# Substitutions in a nanobody designed against kistomin

The target is kistomin, a snake venom metalloproteinase from Calloselasma rhodostoma.

Target sequence: QQQESPQAKVYLVIVADKSMVDKHNGNIKKIEEQGHQMVNTMNECYRPMGIIIIMAGIECWTTNDFFEVKSSAKETLYSFAKWRVEDLSKRKPHNDAQFLTNKDFDGNTVGLAFVGGICNEKYCAGVVQDHTKVPLLMAITMGHEIGHNLGMEHDEANCKCKACVMAPEVNNNPTKKFSDCSRNYYQKFLKDRKPECLFKKP

Starting nanobody, numbered sequentially along its chain: QLQLVESGGGLVQAGGSMRLSCAASGTILYYYMGWHRQAPGKQRELVAKIFDGGTDYDDSVKGRFTISRDNTKNTVYLQMNSLKVEDTAVYYCAAKDNIAGGERYWGQGTQVTVSS

Folding the sequences together gives this model.
Amino acid sequence: QQQESPQAKVYLVIVADKSMVDKHNGNIKKIEEQGHQMVNTMNECYRPMGIIIIMAGIECWTTNDFFEVKSSAKETLYSFAKWRVEDLSKRKPHNDAQFLTNKDFDGNTVGLAFVGGICNEKYCAGVVQDHTKVPLLMAITMGHEIGHNLGMEHDEANCKCKACVMAPEVNNNPTKKFSDCSRNYYQKFLKDRKPECLFKKP
Amino acid sequence: QLQLVESGGGLVQAGGSMRLSCAASGTILYYYMGWHRQAPGKQRELVAKIFDGGTDYDDSVKGRFTISRDNTKNTVYLQMNSLKVEDTAVYYCAAKDNIAGGERYWGQGTQVTVSS
């Protein structure tokens, strides 16, 4: 009898900073709706990969940020990763965390993440700028950063997908799928790193 | 602007051992660290890399070379055993941010010469 391959599960916490709360005039319900919509759309991309994103929580910083949010995406990522280890990891079970901010990152950067960081206590994190009003593009942006956490690199010219999730630049007409390159990166990540937390309860 | 300084290279007879060190000017906690080498007339190639959670080696050095790191001293090591003449090269320490699109930093290199 054939056995189905186990489905990988990403238990995601989205953390929205004070700038996101201010953008919505304190109405955190709008941020929660955005988070759920993004997860639903990301799952359209991830399900064919044998991966499901499970919303483990949405945290909104209504009063103050827990660290200074800087225009440097790299500095913000490092601060978020440090805060996640020191605070969030002790109180909410998850295997990935994504920081959502209205801060305008330097240059053309709208997101940044550790590559292959999922199931690593220090590196299962990314940062995402709320850079567009187009809901599909926001979901693709966060899905892109989670893809990096899952070991995926950017698509190259030979990946035969111009606007897939792991495209190196934002595309105004994105495709809701991963390229064969992304599939290969992910399969190699599974083989090399054996990220068991994807196949166990948090 | 992480700066990397290699040491420990030199002349060694085939079958011998040598240990290379790479001292970093700052924390290496968030970096993939590695050793590359470049033999005369050849392209620079990865020898070994180390990241939080594991190591990876080129097939030609598996079982003979061991990479390790000391995060408190911001230092990476390459222990080279059972050296062969074909291991002769300039060895470079490399650091790469473990983030997408991260920059790679290189040391100046240290010469390793294996004589028969």

All structures and binding changes described here are computed predictions, not measurements.

## The CDR2 and CDR3 loops

I'm tempted to drop the binder variant with Phe51Gln, Ile99Val and Ala100Leu. Would I miss a better predicted binder?

Result: No, drop it; predicted binding declines. Neither this variant nor the starting design settles convincingly on the target, so contacts cannot explain the difference. The starting design remains the parent, the best design so far and the basis for the next variant.

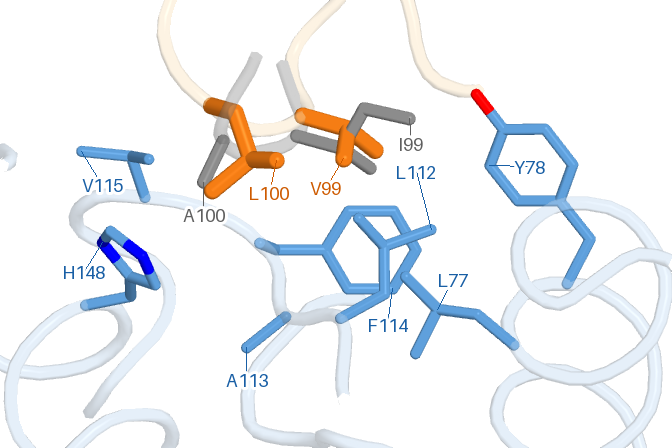
Ile99Val and Ala100Leu near target Leu112, Phe114 and His148, with old side chains gray, new ones orange and target residues blue. In every panel, a dashed line is a polar contact in that particular model; the text goes by what most predictions agree on, which may be fewer bonds.

True or false: the variant with Asp97Glu, Asn98Val and Glu103Asp is predicted to bind less tightly than the parent.

Result: False; it is predicted to bind more tightly and becomes the parent. The binder now has a defined position. In CDR3, Glu97 forms a salt bridge with target Lys74 and a hydrogen bond to target Tyr78. Val98 rests against target Phe114, and its backbone hydrogen-bonds to that of target Val115. Asp103 makes no lasting contact. Glutamate's longer reach and valine's nonpolar surface plausibly help, though neither is tested alone here.

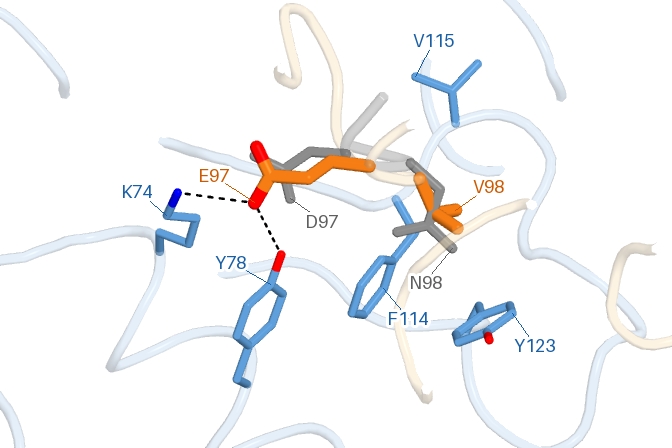
Asn98Val and Asp97Glu with target Lys74, Tyr78, Phe114 and Val115.

I only have budget for variants that improve predicted binding. Does Phe51Tyr with Gly53Leu and Val98Trp qualify?

Result: It doesn't; predicted binding goes down. In CDR2, Tyr51 loses the contact Phe51 has with target Arg193, and Leu53 only grazes target Asn120. Trp98 keeps the backbone bond but lies against target Tyr123 instead of Phe114. Binder Leu29 and Tyr32 also lose their hydrogen bonds to target Tyr123 and Val115, respectively, suggesting that the added bulk displaces CDR1.

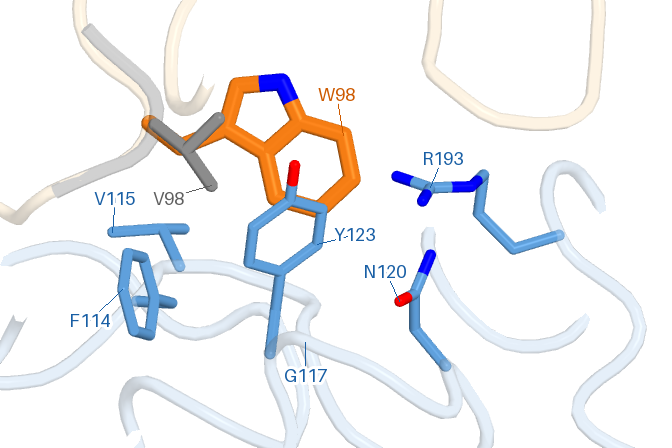
Val98Trp with target Phe114, Val115 and Tyr123.

My colleague expects Asp52Gln, Glu97Trp and Val98Phe together to weaken binding. Do the predictions agree?

Result: Yes, predicted binding is far weaker. In the parent, binder Asp52 forms a salt bridge with target Lys122, hydrogen-bonds to target Asn120 and touches target Tyr123. This variant removes the acids facing target Lys122 and Lys74, adds large rings to CDR3 and cannot be placed reliably. Lost charge pairing, crowding or both could be responsible.

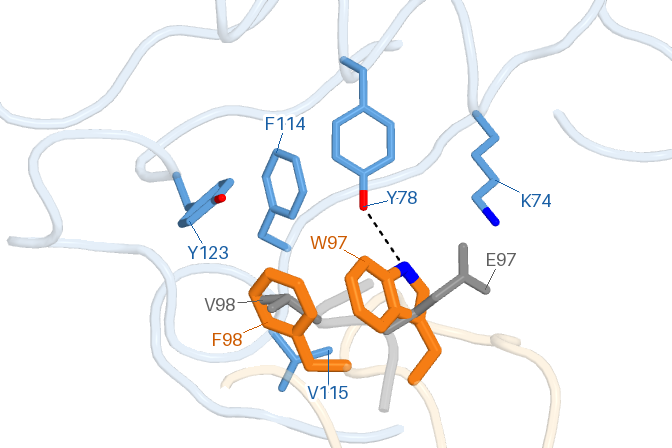
Val98Phe and Glu97Trp with target Lys74, Tyr78 and Phe114.

## Around target Phe114, Val115 and Tyr123

With Leu29Tyr, Tyr30Glu and Ile99Lys, would the binder be expected to hold the target more firmly?

Result: No, far less firmly in the prediction. The parent's Leu29 leans on target Lys122, its Tyr30 sits among target Tyr78, Phe114 and Tyr123, and its Ile99 meets target Lys74, Leu112 and Phe114. The variant has no dependable placement. Charges at 30 and 99 probably suit these largely nonpolar surroundings poorly, and Lys99 may repel target Lys74, but the effects cannot be separated.

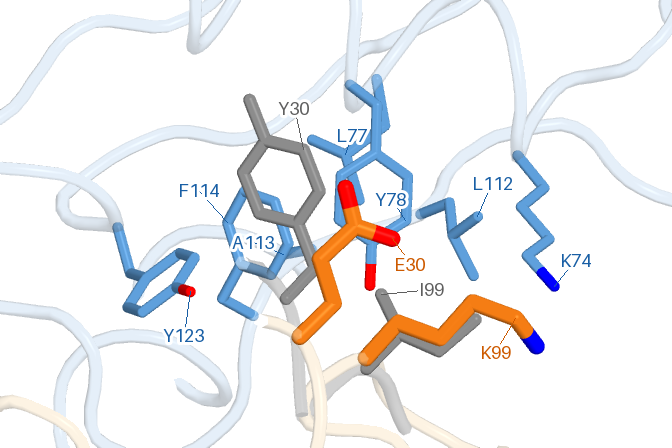
Ile99Lys and Tyr30Glu with target Lys74, Tyr78, Leu112, Phe114 and Tyr123.

Is Asp52Tyr positive, negative or null for predicted affinity?

Result: Negative, most likely. Tyr52 hydrogen-bonds to the backbone of target Val115 and lies against target Gly116, Gly117 and Tyr123. However, aspartate's links to target Lys122 and Asn120 disappear, and binder Tyr30 loses touch with target Phe114. The ring's new contacts apparently fail to repay those losses.

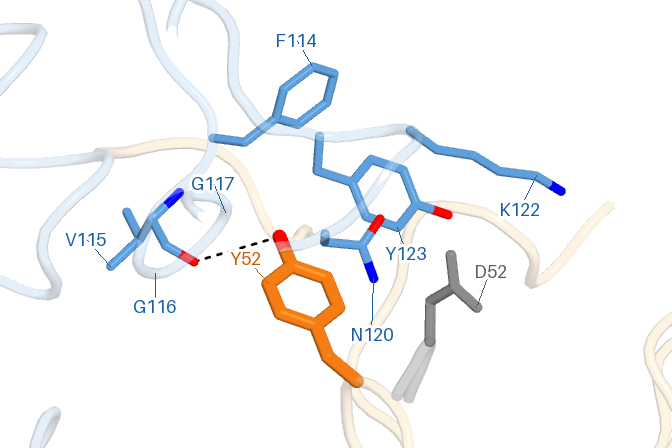
Asp52Tyr with target Val115, Gly116, Gly117, Asn120 and Lys122.

If I leave Asp52Gln off the panel, do I lose a better predicted binder?

Result: No, leave it off; predicted binding declines. Gln52 stays against target Lys122 and Tyr123 and has a backbone hydrogen bond with target Asn120, but a neutral amide cannot form a salt bridge. Binder Asp56 gains one with target Arg193, while binder Tyr32 loses its bond to target Val115. Together with Asp52Tyr, this suggests that a negative charge beside target Lys122 matters.

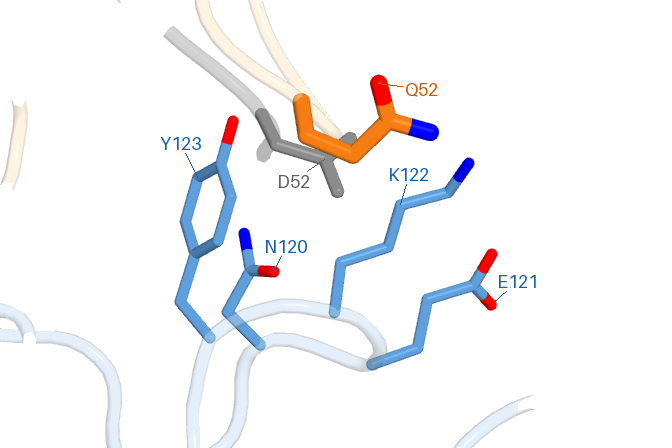
Asp52Gln with target Asn120, Lys122 and Tyr123.

True or false: Tyr32Glu loosens predicted binding relative to the parent.

Result: False; predicted binding is roughly equal, and the parent stays. Tyr32's hydrogen bond to the backbone of target Val115 goes, and Glu32 finds no consistent partner. Binder Asp52 also loses its hydrogen bond to target Asn120. These bonds seem dispensable here, which fits the idea that Asp52's charge matters more.

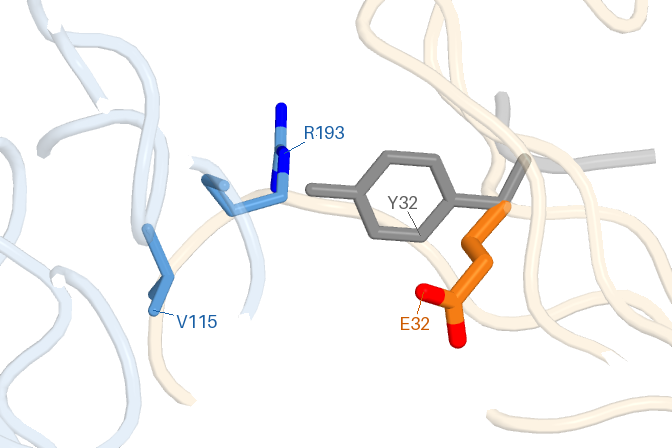
Tyr32Glu with target Val115 and Arg193.

## CDR3 and the region around target Lys74

My budget covers only predicted improvements. Does Phe51Gly with Glu97Ser and Val98Ile make the cut?

Result: It doesn't; predicted binding falls sharply, and no clear binding position emerges. Glycine removes the ring that meets target Arg193, serine is short and lacks the charge to pair with target Lys74, and isoleucine adds bulk beside target Phe114. Any of these could contribute.

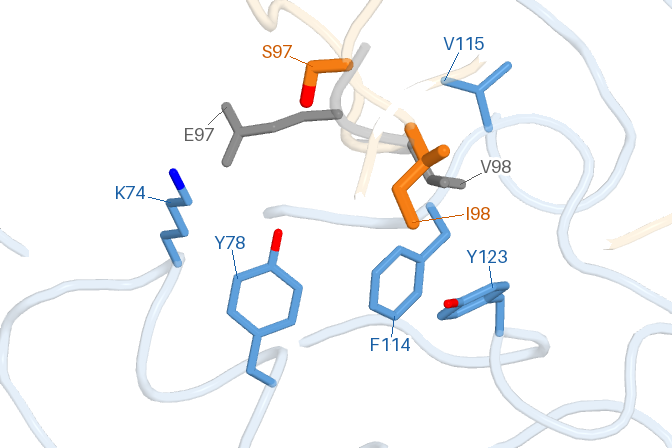
Val98Ile and Glu97Ser with target Lys74, Tyr78 and Phe114.

Is my colleague right to expect poorer binding from Glu97Gln, Val98Arg and Ala100Asn together?

Result: Yes, predicted binding is much poorer. In the parent, small Ala100 tucks against target His148 while its backbone hydrogen-bonds to that of target Ala113. Asparagine may fit badly there, arginine brings a charge toward target Phe114, and glutamine cannot keep the salt bridge to target Lys74. The variant's placement is too uncertain to confirm any of this.

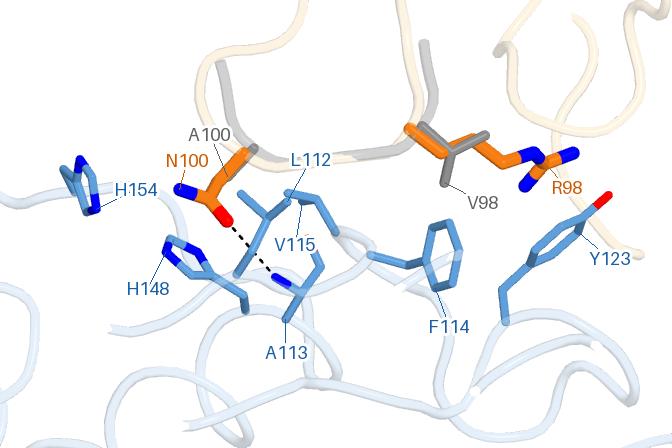
Ala100Asn and Val98Arg with target Ala113, Phe114, Val115 and His148.

If the binder carried Asp52Leu, Glu97Asp and Ala100Thr, would its predicted grip be firmer?

Result: No, it is predicted to be far looser, with no trustworthy arrangement on the target. Leucine removes the charge facing target Lys122, and threonine adds a branch beside target His148. Asp97 keeps its charge but is one carbon shorter than glutamate, so it may fall short of target Lys74 and Tyr78.

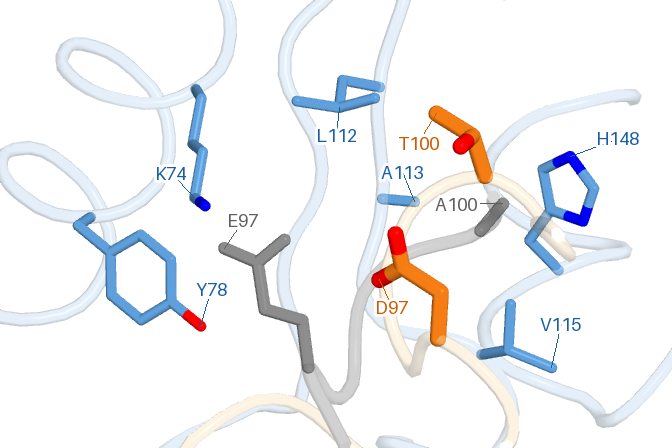
Ala100Thr and Glu97Asp with target Lys74, Tyr78, Ala113 and His148.

How does Glu97Met rate for predicted affinity: positive, negative or null?

Result: Strongly negative, most likely. This substitution alone leaves the binder without a defined position. Methionine is about as long as glutamate, but cannot form the salt bridge to target Lys74 and is a poor hydrogen-bond partner for target Tyr78. The carboxylate appears to anchor the interface, which may partly explain the other large losses involving position 97.

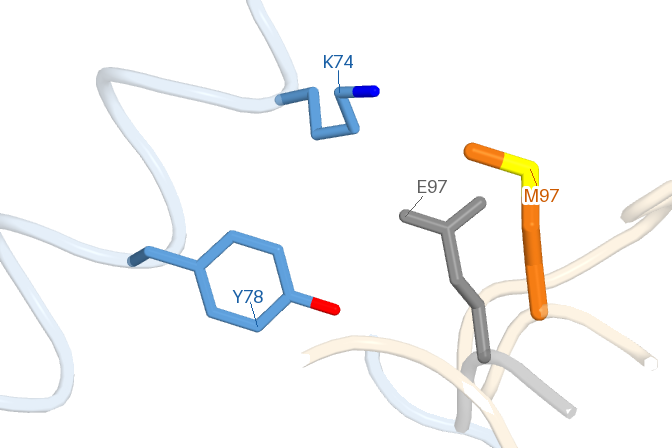
Glu97Met with target Lys74 and Tyr78.

## The CDR1 and CDR2 loops

I might drop the variant with Leu29Ile, Tyr32Glu and Gly54His. Would that mean missing a better predicted binder?

Result: Yes, keep it; it is predicted to bind better and becomes the parent. His54 lies against target Arg193, where glycine offers no lasting contact, and Glu32 brushes the same arginine. Ile29 keeps the backbone hydrogen bond to target Tyr123 but gives up leucine's contact with target Lys122. Since Tyr32Glu alone changes little, the gain probably involves His54, Ile29 or the combination.

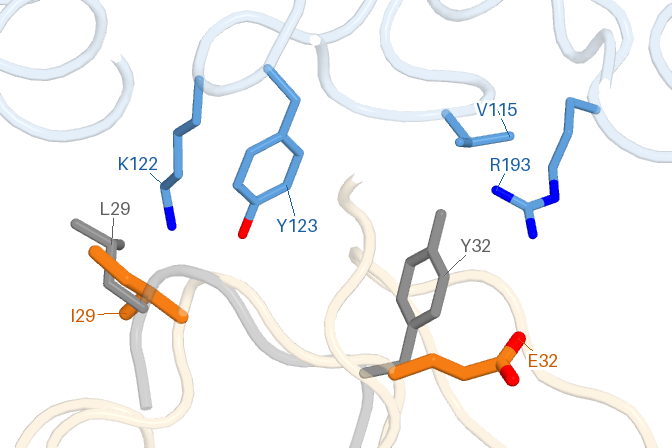
Leu29Ile and Tyr32Glu with target Val115, Lys122, Tyr123 and Arg193.

True or false: the Tyr30Trp variant is predicted to bind less tightly than this parent.

Result: False; predicted binding tightens, and Trp30 is carried forward. It keeps tyrosine's contacts with target Tyr78, Phe114 and Tyr123 and also reaches target Ala81. Binder Ile99 gains contact with target Tyr78. The larger ring system probably fills this aromatic patch more completely.

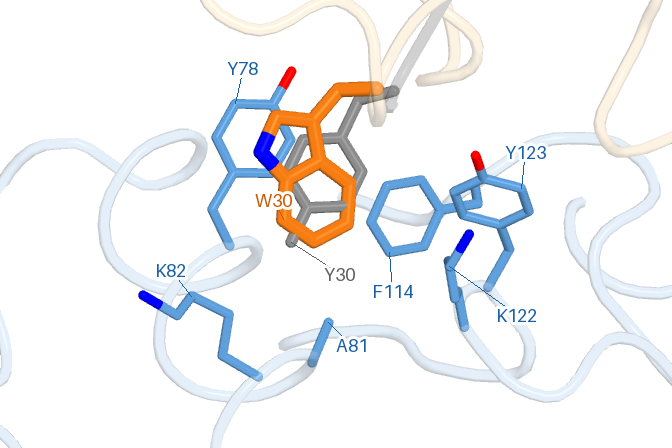
Tyr30Trp with target Tyr78, Ala81, Phe114 and Tyr123.

I can only fund gains in predicted binding. Does Gly53Thr qualify?

Result: It qualifies; predicted binding rises greatly, and this variant becomes the parent. Neither glycine nor threonine touches the target consistently, and although neighboring Asp52 regains close contact with target Asn120, the contacts do not explain so large a gain. Threonine may restrain the flexible CDR2 backbone in a useful shape. The earlier Gly53Leu comes with other substitutions, so whether leucine could do likewise is unknown.

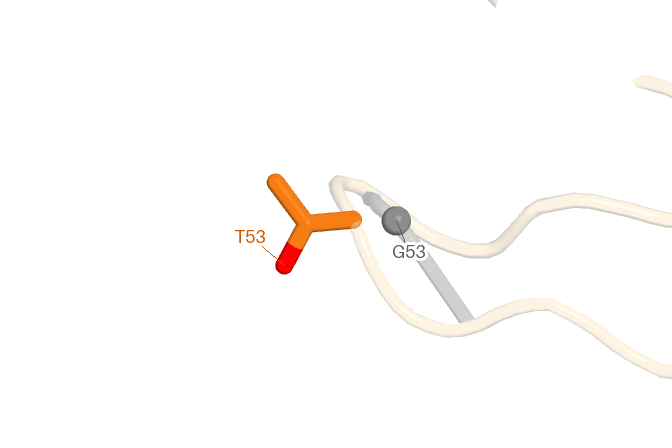
Gly53Thr, with no target residue near enough to be drawn.

My colleague thinks that going back with Trp30Tyr weakens predicted binding. Is that true?

Result: Yes, predicted binding weakens, so Trp30 stays. Tyr30 still meets target Tyr78, Phe114 and Tyr123 and adds a hydrogen bond to the Tyr78 backbone, but no longer reaches target Ala81. Binder Ile29 and Asp52 gain contacts with target Lys122 and Tyr123, respectively. Tryptophan's broader nonpolar surface apparently outweighs these additions.

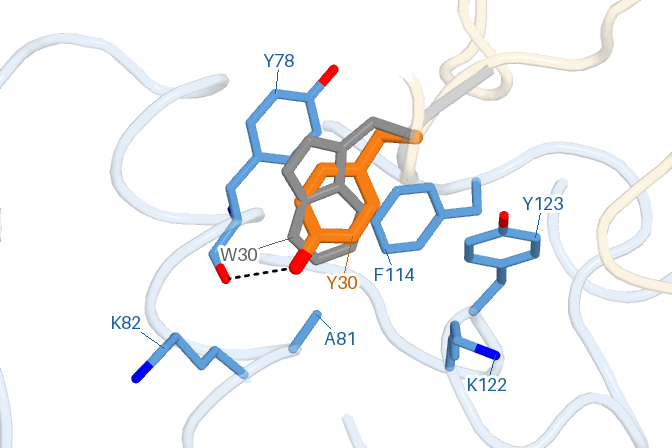
Trp30Tyr with target Tyr78, Ala81, Phe114 and Tyr123.

## The whole interface

The best design carries Leu29Ile, Tyr30Trp, Tyr32Glu, Gly53Thr, Gly54His, Asp97Glu, Asn98Val and Glu103Asp. It is predicted to bind far better than the start, with a confidently modelled interface.

Final sequence: QLQLVESGGGLVQAGGSMRLSCAASGTIIWYEMGWHRQAPGKQRELVAKIFDTHTDYDDSVKGRFTISRDNTKNTVYLQMNSLKVEDTAVYYCAAKEVIAGGDRYWGQGTQVTVSS

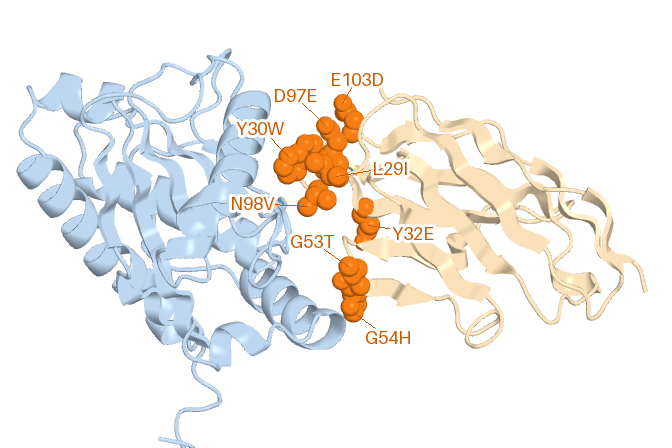
The final complex, with the target pale blue, the binder pale orange and side chains that differ from the start as orange spheres.

The predictions favor a binder that combines charge pairing with coverage of kistomin's aromatic patch. The best-supported choices are glutamate at 97 for target Lys74 and Tyr78, aspartate at 52 for target Lys122, and tryptophan at 30 against target Tyr78, Ala81, Phe114 and Tyr123. Threonine at 53 is strongly favored over glycine, perhaps through loop shape.

Other preferences rest on combined substitutions and are less certain. Nonpolar Val98 and Ile99 cover target Phe114, small Ala100 fits beside target His148, and this stretch of backbone hydrogen-bonds to target Ala113 and Val115. Binder Ile29 supplies a backbone bond to target Tyr123. Binder Phe51 and His54 lie against target Arg193, which forms a salt bridge with binder Glu32 in the final model.

The predictions disfavor neutral replacements at 52 or 97, and combinations that put charges at 30, 98 or 99 or larger side chains at 98 or 100. An added hydrogen bond need not help when it costs a salt bridge or nonpolar coverage.